# Swapping side chains on a minibinder for a PadR domain protein

The target is a transcription regulator PadR N-terminal domain-containing protein from the Bacteroidota/Chlorobiota group.

Target sequence: MRTLTKLEEYVLLAILNLKENAYLVTIQEFLDKQAYNPLSFGTLHVLLRRLEHAELIKHYVGEATSKRGGKAIKYYELTKLGIEALKEIEKVNSAMWINFSELV

Starting minibinder, 85 residues: MDERTAQRFAEFIQQEMEAYLRERGLDTGPFGERLRRAVRQAAERFEAAYRTLSRNGMPISPRDFEYDEEDLVEQIIHKLRRERD

Computed backbone of the complex, before any changes:
Amino acid sequence: MRTLTKLEEYVLLAILNLKENAYLVTIQEFLDKQAYNPLSFGTLHVLLRRLEHAELIKHYVGEATSKRGGKAIKYYELTKLGIEALKEIEKVNSAMWINFSELV
Amino acid sequence: MDERTAQRFAEFIQQEMEAYLRERGLDTGPFGERLRRAVRQAAERFEAAYRTLSRNGMPISPRDFEYDEEDLVEQIIHKLRRERD
């Protein structure tokens, strides 16, 4: 997977913004709050699996609540490759948008 | 992978999550009924995910449907409890 789709880019950005609080529910809520169409659990799950297989993210298991006794769920974080992919996207976007403000 | 296979995965995921609830007594009472409905809805969304991602030009493989039913059910429980707040 050499080129990321917009959906994949936005999932990576959601994980980046959520820091240590990135799990399926919070990622879904973050994307919904940014005025994108809501992604279903199924769609988001498949996107996360694909990004993990591409080694752009990794998971670790933690509790759903802030206290012990919670159930195990998967949290996500960006890998170095994931951060590098976002940096490249931002670099290209900046270049393509360079004169936008002046031209509109 | 094709849409028929994705439908079969979604049905299997639903059955596995429902069994998880039953084995733990989580499917009874008013919250249990909400949870059963949420599990069904989540499973149905796995089939829809195939169509959504295919339309976005993403090749989809059976490995993309791999799941951990404990994780999925606990995410659903967590979401339902947050919605009551």
């Amino acid at each position: 997977m050499r080129t990321l789709t917009k959906l994949e880019e936005y999932v990576l950005l959601a994980i980046l913004n959520l820091k240590e609080n990135a799990y399926l529910v919070t990622i879904q809520e973050f994307l919904d709050k940014q005025a994108y169409n809501p992604l279903s659990f199924g769609t988001l799950h498949v996107l996360l699996r694909r990004l993990e297989h591409a080694e752009l993210i990794k998971h670790y298991v933690g509790e759903a609540t802030s206290k012990r006794g919670g159930k195990a769920i998967k949290y996500y974080e960006l890998t170095k490759l994931g951060i590098e992919a976002l940096k490249e996207i931002e670099k290209v976007n900046s270049a393509m948008w360079i004169n936008f403000s002046e031209l509109v | 992978m094709d849409e028929r296979t994705a439908q079969r995965f979604a049905e299997f995921i639903q059955q596995e999550m429902e069994a998880y609830l039953r084995e733990r007594g989580l499917d009874t009472g008013p919250f249990g009924e909400r949870l059963r409905r949420a599990v069904r809805q989540a499973a149905e969304r796995f089939e829809a995910a195939y169509r959504t991602l295919s339309r976005n030009g993403m090749p989809i493989s059976p490995r993309d449907f791999e799941y951990d039913e404990e994780d999925l059910v606990e995410q659903i429980i967590h979401k339902l409890r947050r919605e009551r707040d």

The binder's second helix and the following loop lie along the target helix running from Phe41 to His53. Its third helix meets the target around Tyr23 to Glu29 and Lys71 to Lys74. All structures and changes in binding described here come from computation, and no measurement has confirmed them.

Each mutant is made from, and compared with, the current lead, which at first is the starting design.

## 1. What does M58T do in the binder's loop?

M58T is predicted to impair binding. Binder Met58 nestles among target Thr5, Leu7, Glu8, Leu47 and Arg50, whereas the mutant has no reliable modelled placement. A short, polar threonine probably cannot span that patch.

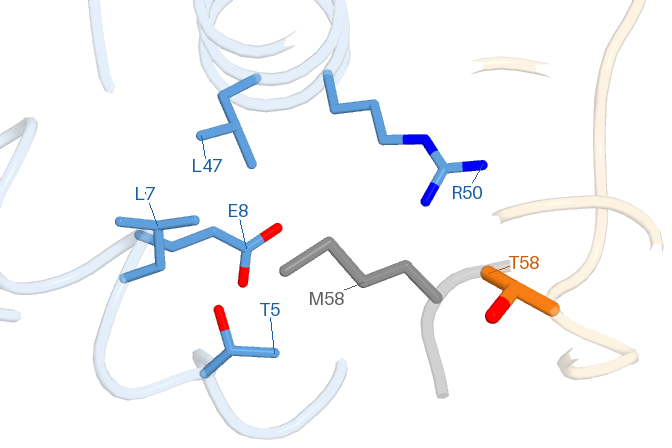
M58T by target Leu7, Leu47 and Arg50, with the old side chain gray, the new one orange and target residues blue. Dashes in these pictures mark polar contacts in a single prediction; the text goes by what most predictions agree on, which may be fewer bonds.

## 2. How does A49L fare in the second helix?

The calculation strongly disfavors A49L. Binder Ala49 rests against target Thr43, and with leucine the docking becomes uncertain. The helices may sit too close here for a larger side chain.

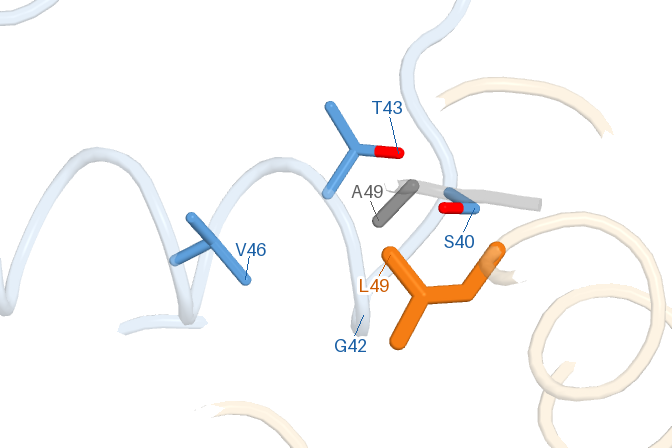
A49L with target Gly42, Thr43 and Val46.

## 3. What happens with Q75M in the third helix?

Q75M ranks far lower. Binder Gln75 touches target Tyr23, Leu24, Phe41 and Ile73 and hydrogen-bonds to the Val25 backbone. No dependable complex emerges with methionine, which has similar length but lacks the amide, suggesting that the polar tip matters.

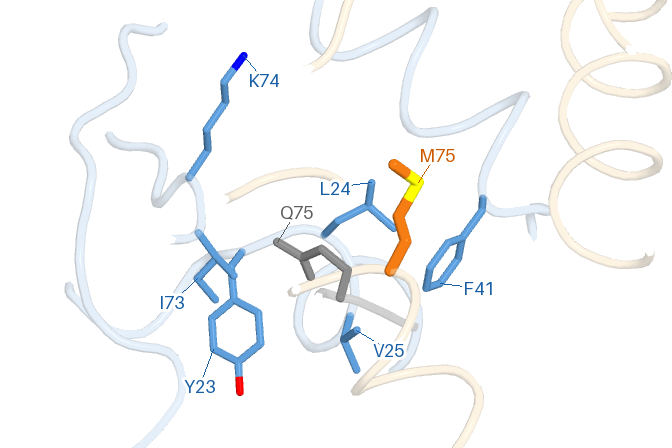
Q75M, laid onto the earlier pose, with target Leu24, Val25 and Phe41.

## 4. What about A49Y?

A49Y is disfavored by the calculation. Tyrosine replaces the small methyl group facing target Thr43 with a ring, and the binder's position is again unresolved. As with leucine, crowding is a plausible cause.

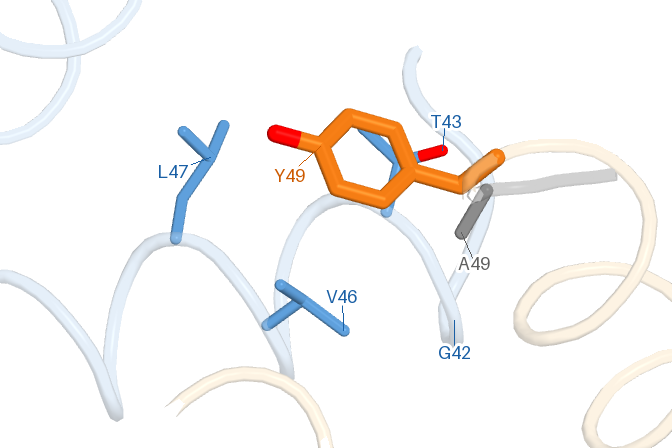
A49Y, laid onto the earlier pose, with target Thr43, Val46 and Leu47.

## 5. What does reversing a charge with R45E do?

R45E is predicted to improve binding greatly and becomes the current lead. Binder Arg45 only leans on target Ser40. Glu45 keeps that contact and adds hydrogen bonds to the backbone of target Phe41 and Gly42. These residues begin a helix, where free backbone NH groups suit a carboxylate, so the glutamate probably caps it.

Binder Ala49 and Ile60 also gain contact with target Val46, while the salt bridge from binder Asp64 to target Arg50 disappears.

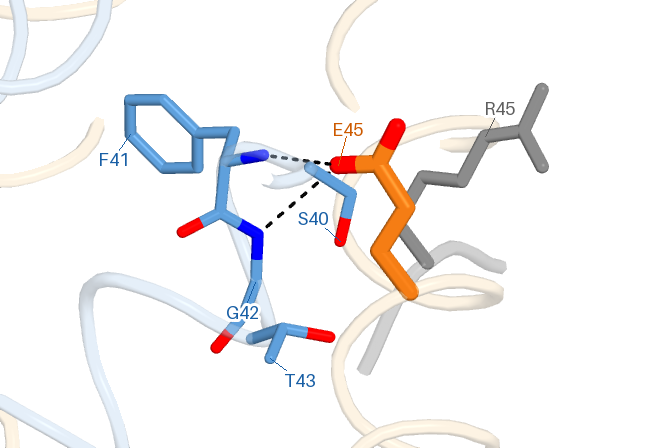
R45E with target Ser40, Phe41 and Gly42.

## 6. How does the neighboring swap F46T turn out?

F46T ranks much lower. Binder Phe46 lies against target Gly42 and His45, but threonine only grazes Gly42. Glycine leaves the helix surface exposed, and a broad ring likely covers it better. A new salt bridge from binder Asp68 to target Lys74 does not compensate.

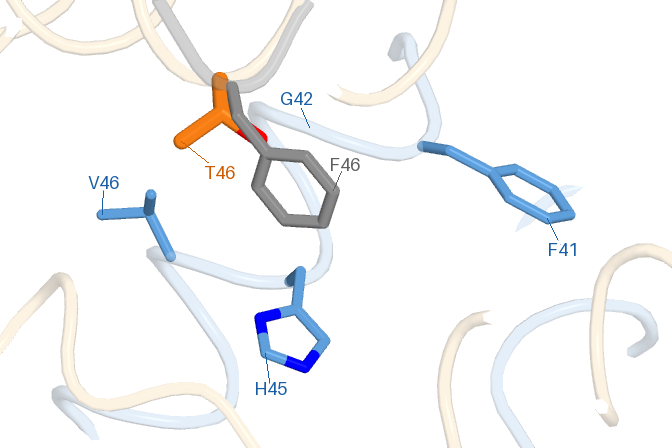
F46T with target Gly42 and His45.

## 7. What follows from L53M?

L53M is predicted to impair binding severely. Binder Leu53 fits against target Thr43, Val46 and Leu47, while methionine retains only Val46. Binder Met58 also loses target Glu8 and Arg50. Both side chains are hydrophobic, so leucine's branched shape seems important.

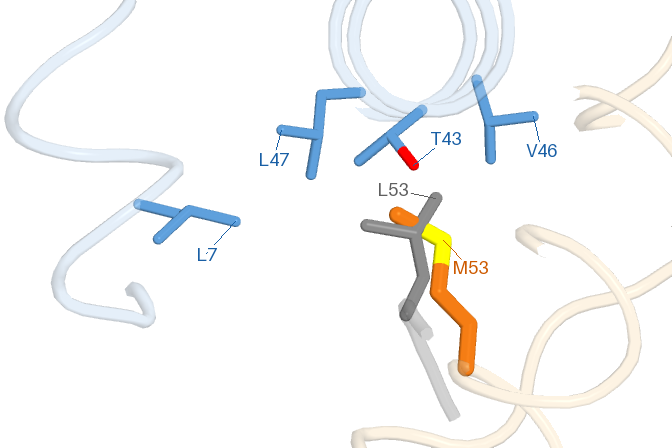
L53M with target Thr43, Val46 and Leu47.

## 8. And L53A at the same position?

L53A is also heavily disfavored by the calculation. Alanine makes no lasting contact with the target, and binder Glu45 loses its hydrogen bond to target Gly42. The patch appears to need leucine's reach as well as its shape.

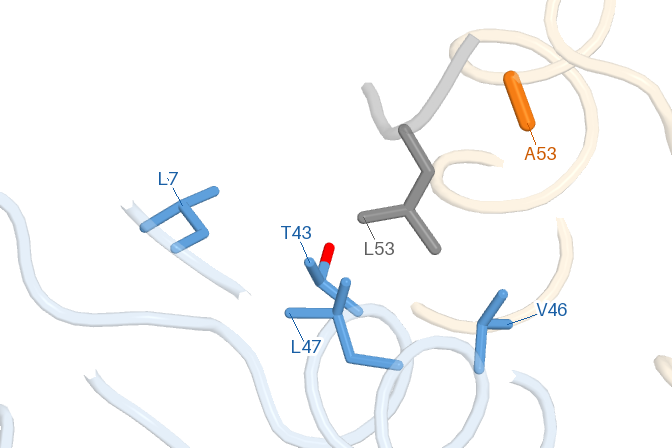
L53A with target Thr43, Val46 and Leu47.

## 9. Where does E70A+L72I rank?

E70A+L72I ranks lower. Binder Glu70 only brushes target Lys71 and Ala72, and alanine gives up even that. Binder Leu72 touches target Phe41 and His45, whereas isoleucine keeps only His45. Losing Phe41 may matter, but the two swaps cannot be separated.

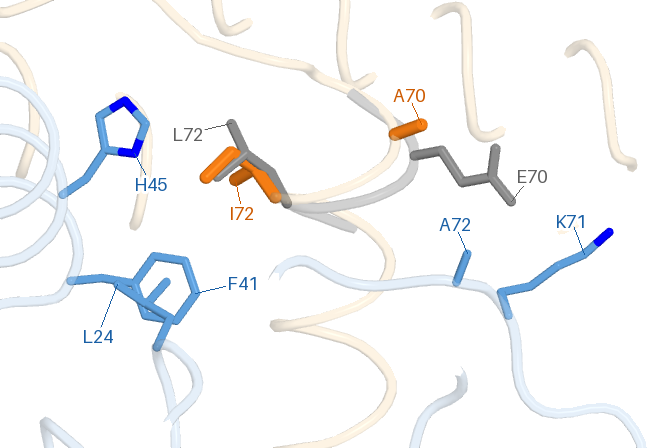
E70A+L72I with target Phe41, His45, Lys71 and Ala72.

## 10. What does G57Y bring to the loop?

The mutant G57Y ranks far lower. Binder Gly57 has no persistent target contact, and tyrosine reaches target Thr5 and Leu7. However, binder Met58 loses Thr5 and binder Leu53 loses target Thr43. The ring may displace its neighbors, or the loop may need glycine's flexibility.

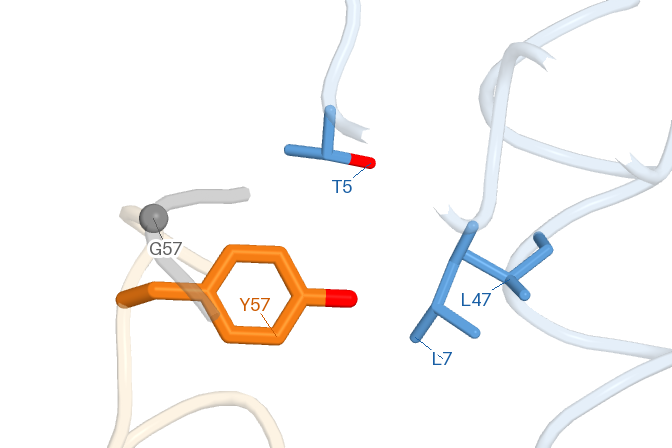
G57Y with target Thr5, Leu7 and Leu47.

## 11. How does the third helix respond to D71G+I76F?

A large loss of binding is predicted for D71G+I76F. Binder Asp71 hydrogen-bonds to the backbone of target Lys74, and binder Ile76 touches target Phe41. The mutant cannot be placed with confidence. Glycine removes the bonding group and may loosen the helix, while phenylalanine may crowd Phe41; either could be responsible.

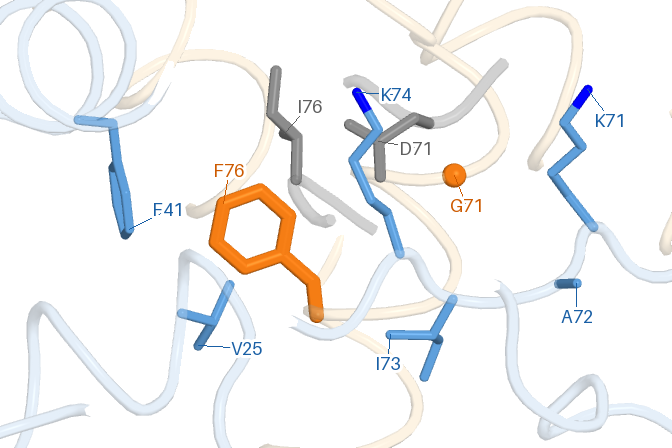
D71G+I76F with target Phe41 and Lys74.

## 12. What is the effect of Q75I?

The calculation weighs heavily against Q75I. Isoleucine cannot reproduce binder Gln75's hydrogen bond to the target Val25 backbone, and no trustworthy arrangement results. As with methionine, a nonpolar side chain seems insufficient despite the hydrophobic surroundings.

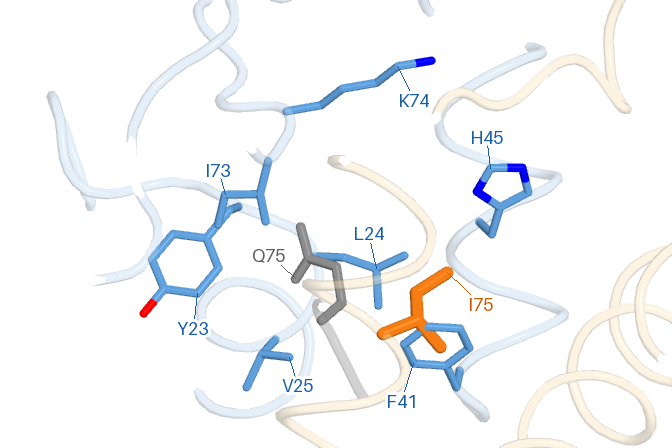
Q75I, laid onto the earlier pose, with target Leu24, Val25 and Ile73.

## 13. What comes of D64W+R82Y?

D64W+R82Y ranks much lower. In the binder's loop, Asp64 touches target Arg50 and hydrogen-bonds to His53. In its third helix, Arg82 forms a salt bridge with target Glu29. Two charges become bulky rings and the docking turns uncertain, with neither swap singled out.

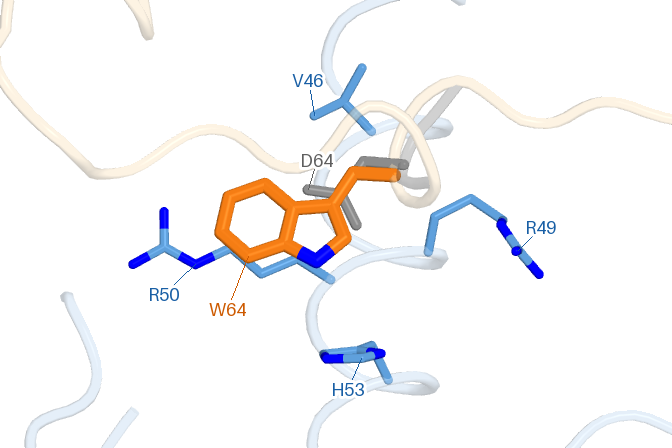
D64W with target Arg49, Arg50 and His53.

## 14. How does R63H compare?

R63H is predicted to impair binding. Arginine and histidine at this loop position both touch target His53, so that contact does not explain the result. A subtle rearrangement might, since binder Asp64 loses its hydrogen bond to His53 and binder Leu53 loses target Thr43.

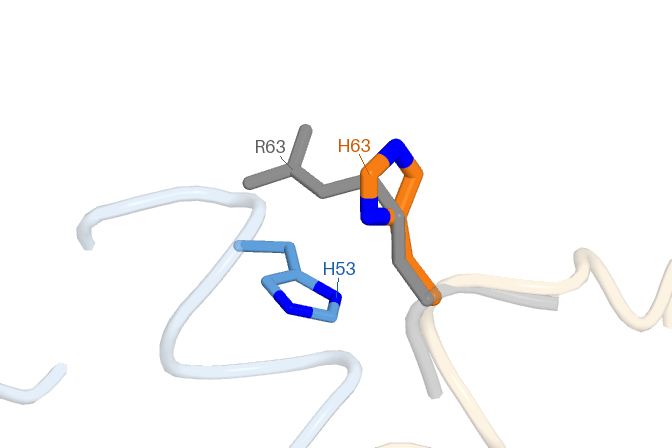
R63H with target His53.

## 15. What does T52I+Q75D do?

T52I+Q75D is strongly disfavored by the calculation. Binder position 52, in the second helix, only skims the target with either side chain. Binder Asp75 keeps target Leu24 and Phe41 but loses Ile73 and the Val25 hydrogen bond. Aspartate is shorter than glutamine and lacks its amide, a likely cause, though T52I may contribute.

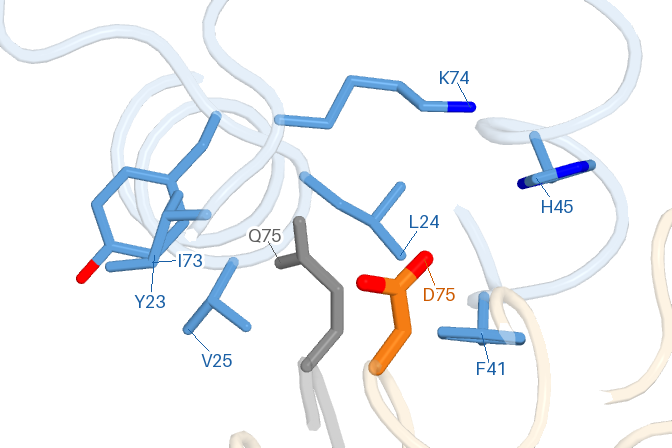
Q75D with target Leu24, Val25, Phe41 and Ile73.

## 16. How does the loop take P59D?

P59D is predicted to improve binding and joins R45E in the current lead. Proline and aspartate make the same backbone hydrogen bond to target Arg50. Binder Met58 regains target Leu47, while binder Ile60 loses target Val46. A negative charge near Arg50 or a freer backbone may help, but Asp59 shows no salt bridge and the contacts leave the cause open.

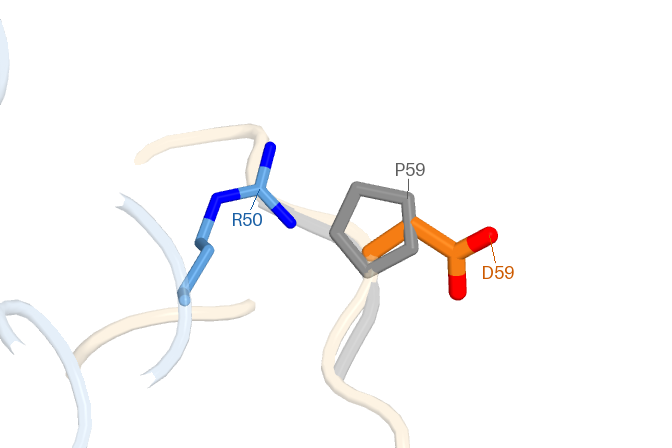
P59D with target Arg50.

## 17. What changes with H78V+K79M?

H78V+K79M ranks higher, and both swaps enter the current lead. In the binder's third helix, Val78 still touches target Tyr23 but gives up histidine's hydrogen bond to it and its contact with Thr65. Binder Met79 loses lysine's hydrogen bond to target Gln28, keeps Val25 and adds Phe41. Nonpolar packing appears to suit this patch, although neither swap can take the credit alone.

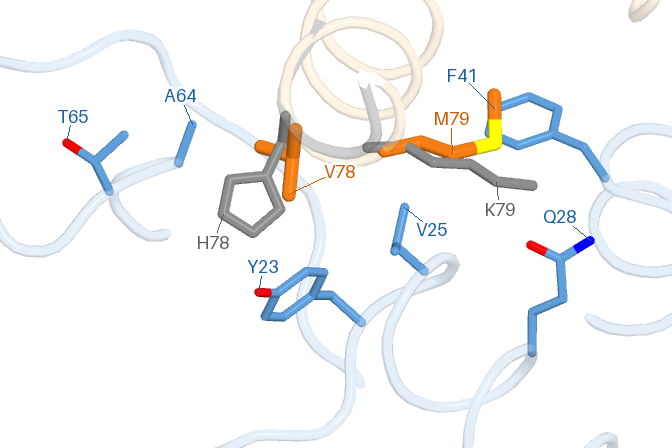
H78V+K79M with target Tyr23, Val25, Gln28 and Phe41.

## 18. What is the outcome of D64Q+V78Y?

D64Q+V78Y is predicted to impair binding sharply, and its placement is unreliable. Glutamine removes binder Asp64's charge beside target Arg50 and His53, while tyrosine adds bulk where binder Val78 meets target Tyr23. Either could disturb the fit.

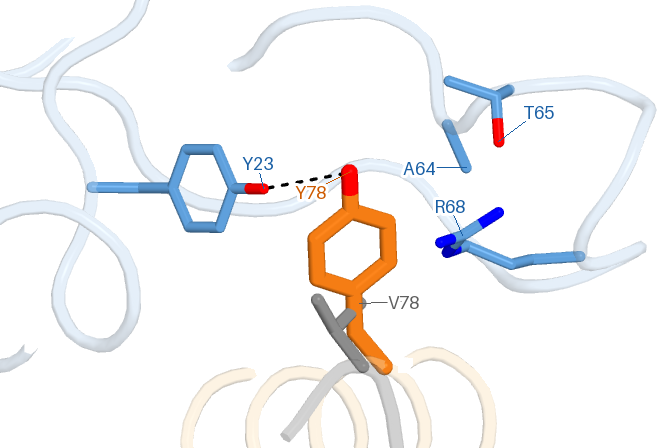
V78Y with target Tyr23, Ala64 and Thr65.

## 19. How does D71F+Q75A fare?

D71F+Q75A ranks far lower, and the binder shifts on the target. Binder Phe71 settles against target Phe41 and His45 in place of Lys74, while binder Ala75 keeps only Phe41. The hydrogen bonds from these positions to the target Val25 and Lys74 backbones vanish, suggesting that together they hold the third helix in register.

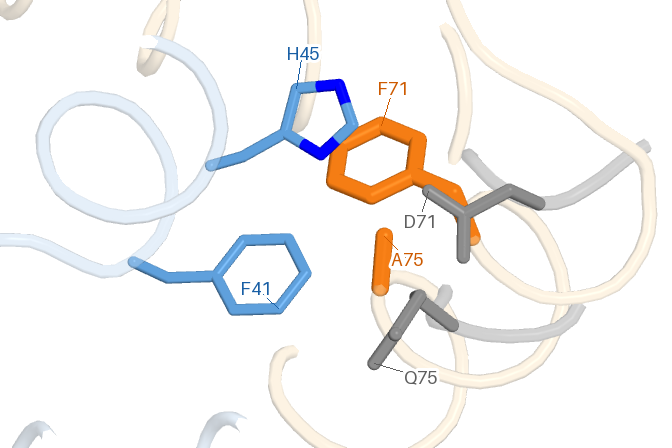
D71F+Q75A with target Phe41 and His45, the old binder laid onto the new pose.

## Which design comes out best?

The best design carries R45E+P59D+H78V+K79M. It ranks far higher than the start, and its interface is predicted with confidence.

Final sequence: MDERTAQRFAEFIQQEMEAYLRERGLDTGPFGERLRRAVRQAAEEFEAAYRTLSRNGMDISPRDFEYDEEDLVEQIIVMLRRERD

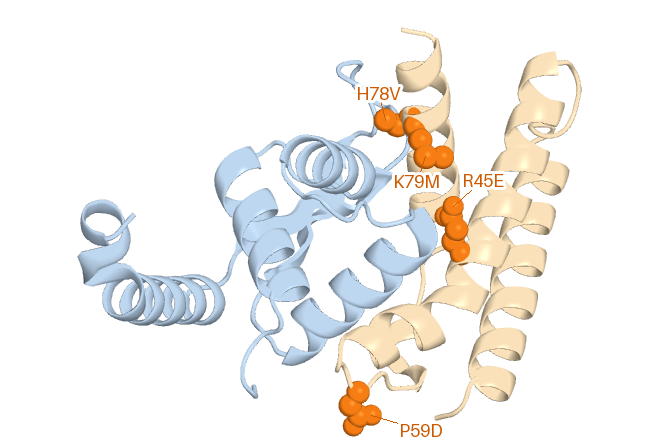
The final complex, with the target pale blue, the binder pale orange and the changed side chains as orange spheres.

## What does this target want from a binder?

Along the target's Phe41 to His53 helix, the predictions favor glutamate at binder position 45 to meet the exposed backbone, a broad ring at 46, a small residue at 49 and leucine at 53. In the binder's loop, they favor Gly57, the long Met58 reaching target Leu7 and Leu47, Asp59 near target Arg50, and arginine over histidine at 63.

In the third helix, they favor Gln75, whose amide bonds to the target backbone, and the nonpolar pair Val78 and Met79 against target Tyr23, Val25 and Phe41. Binder Asp64, Asp71, Leu72, Ile76 and Arg82 also look worth keeping, though they change only in double mutants.

The calculations argue against adding bulk at binder positions 49 or 57, shrinking 46, 53 or 58, or replacing Gln75. They also caution against chasing a single contact: the salt bridge from binder Asp64 to target Arg50 returns in several lower-ranking mutants and is absent from the best design.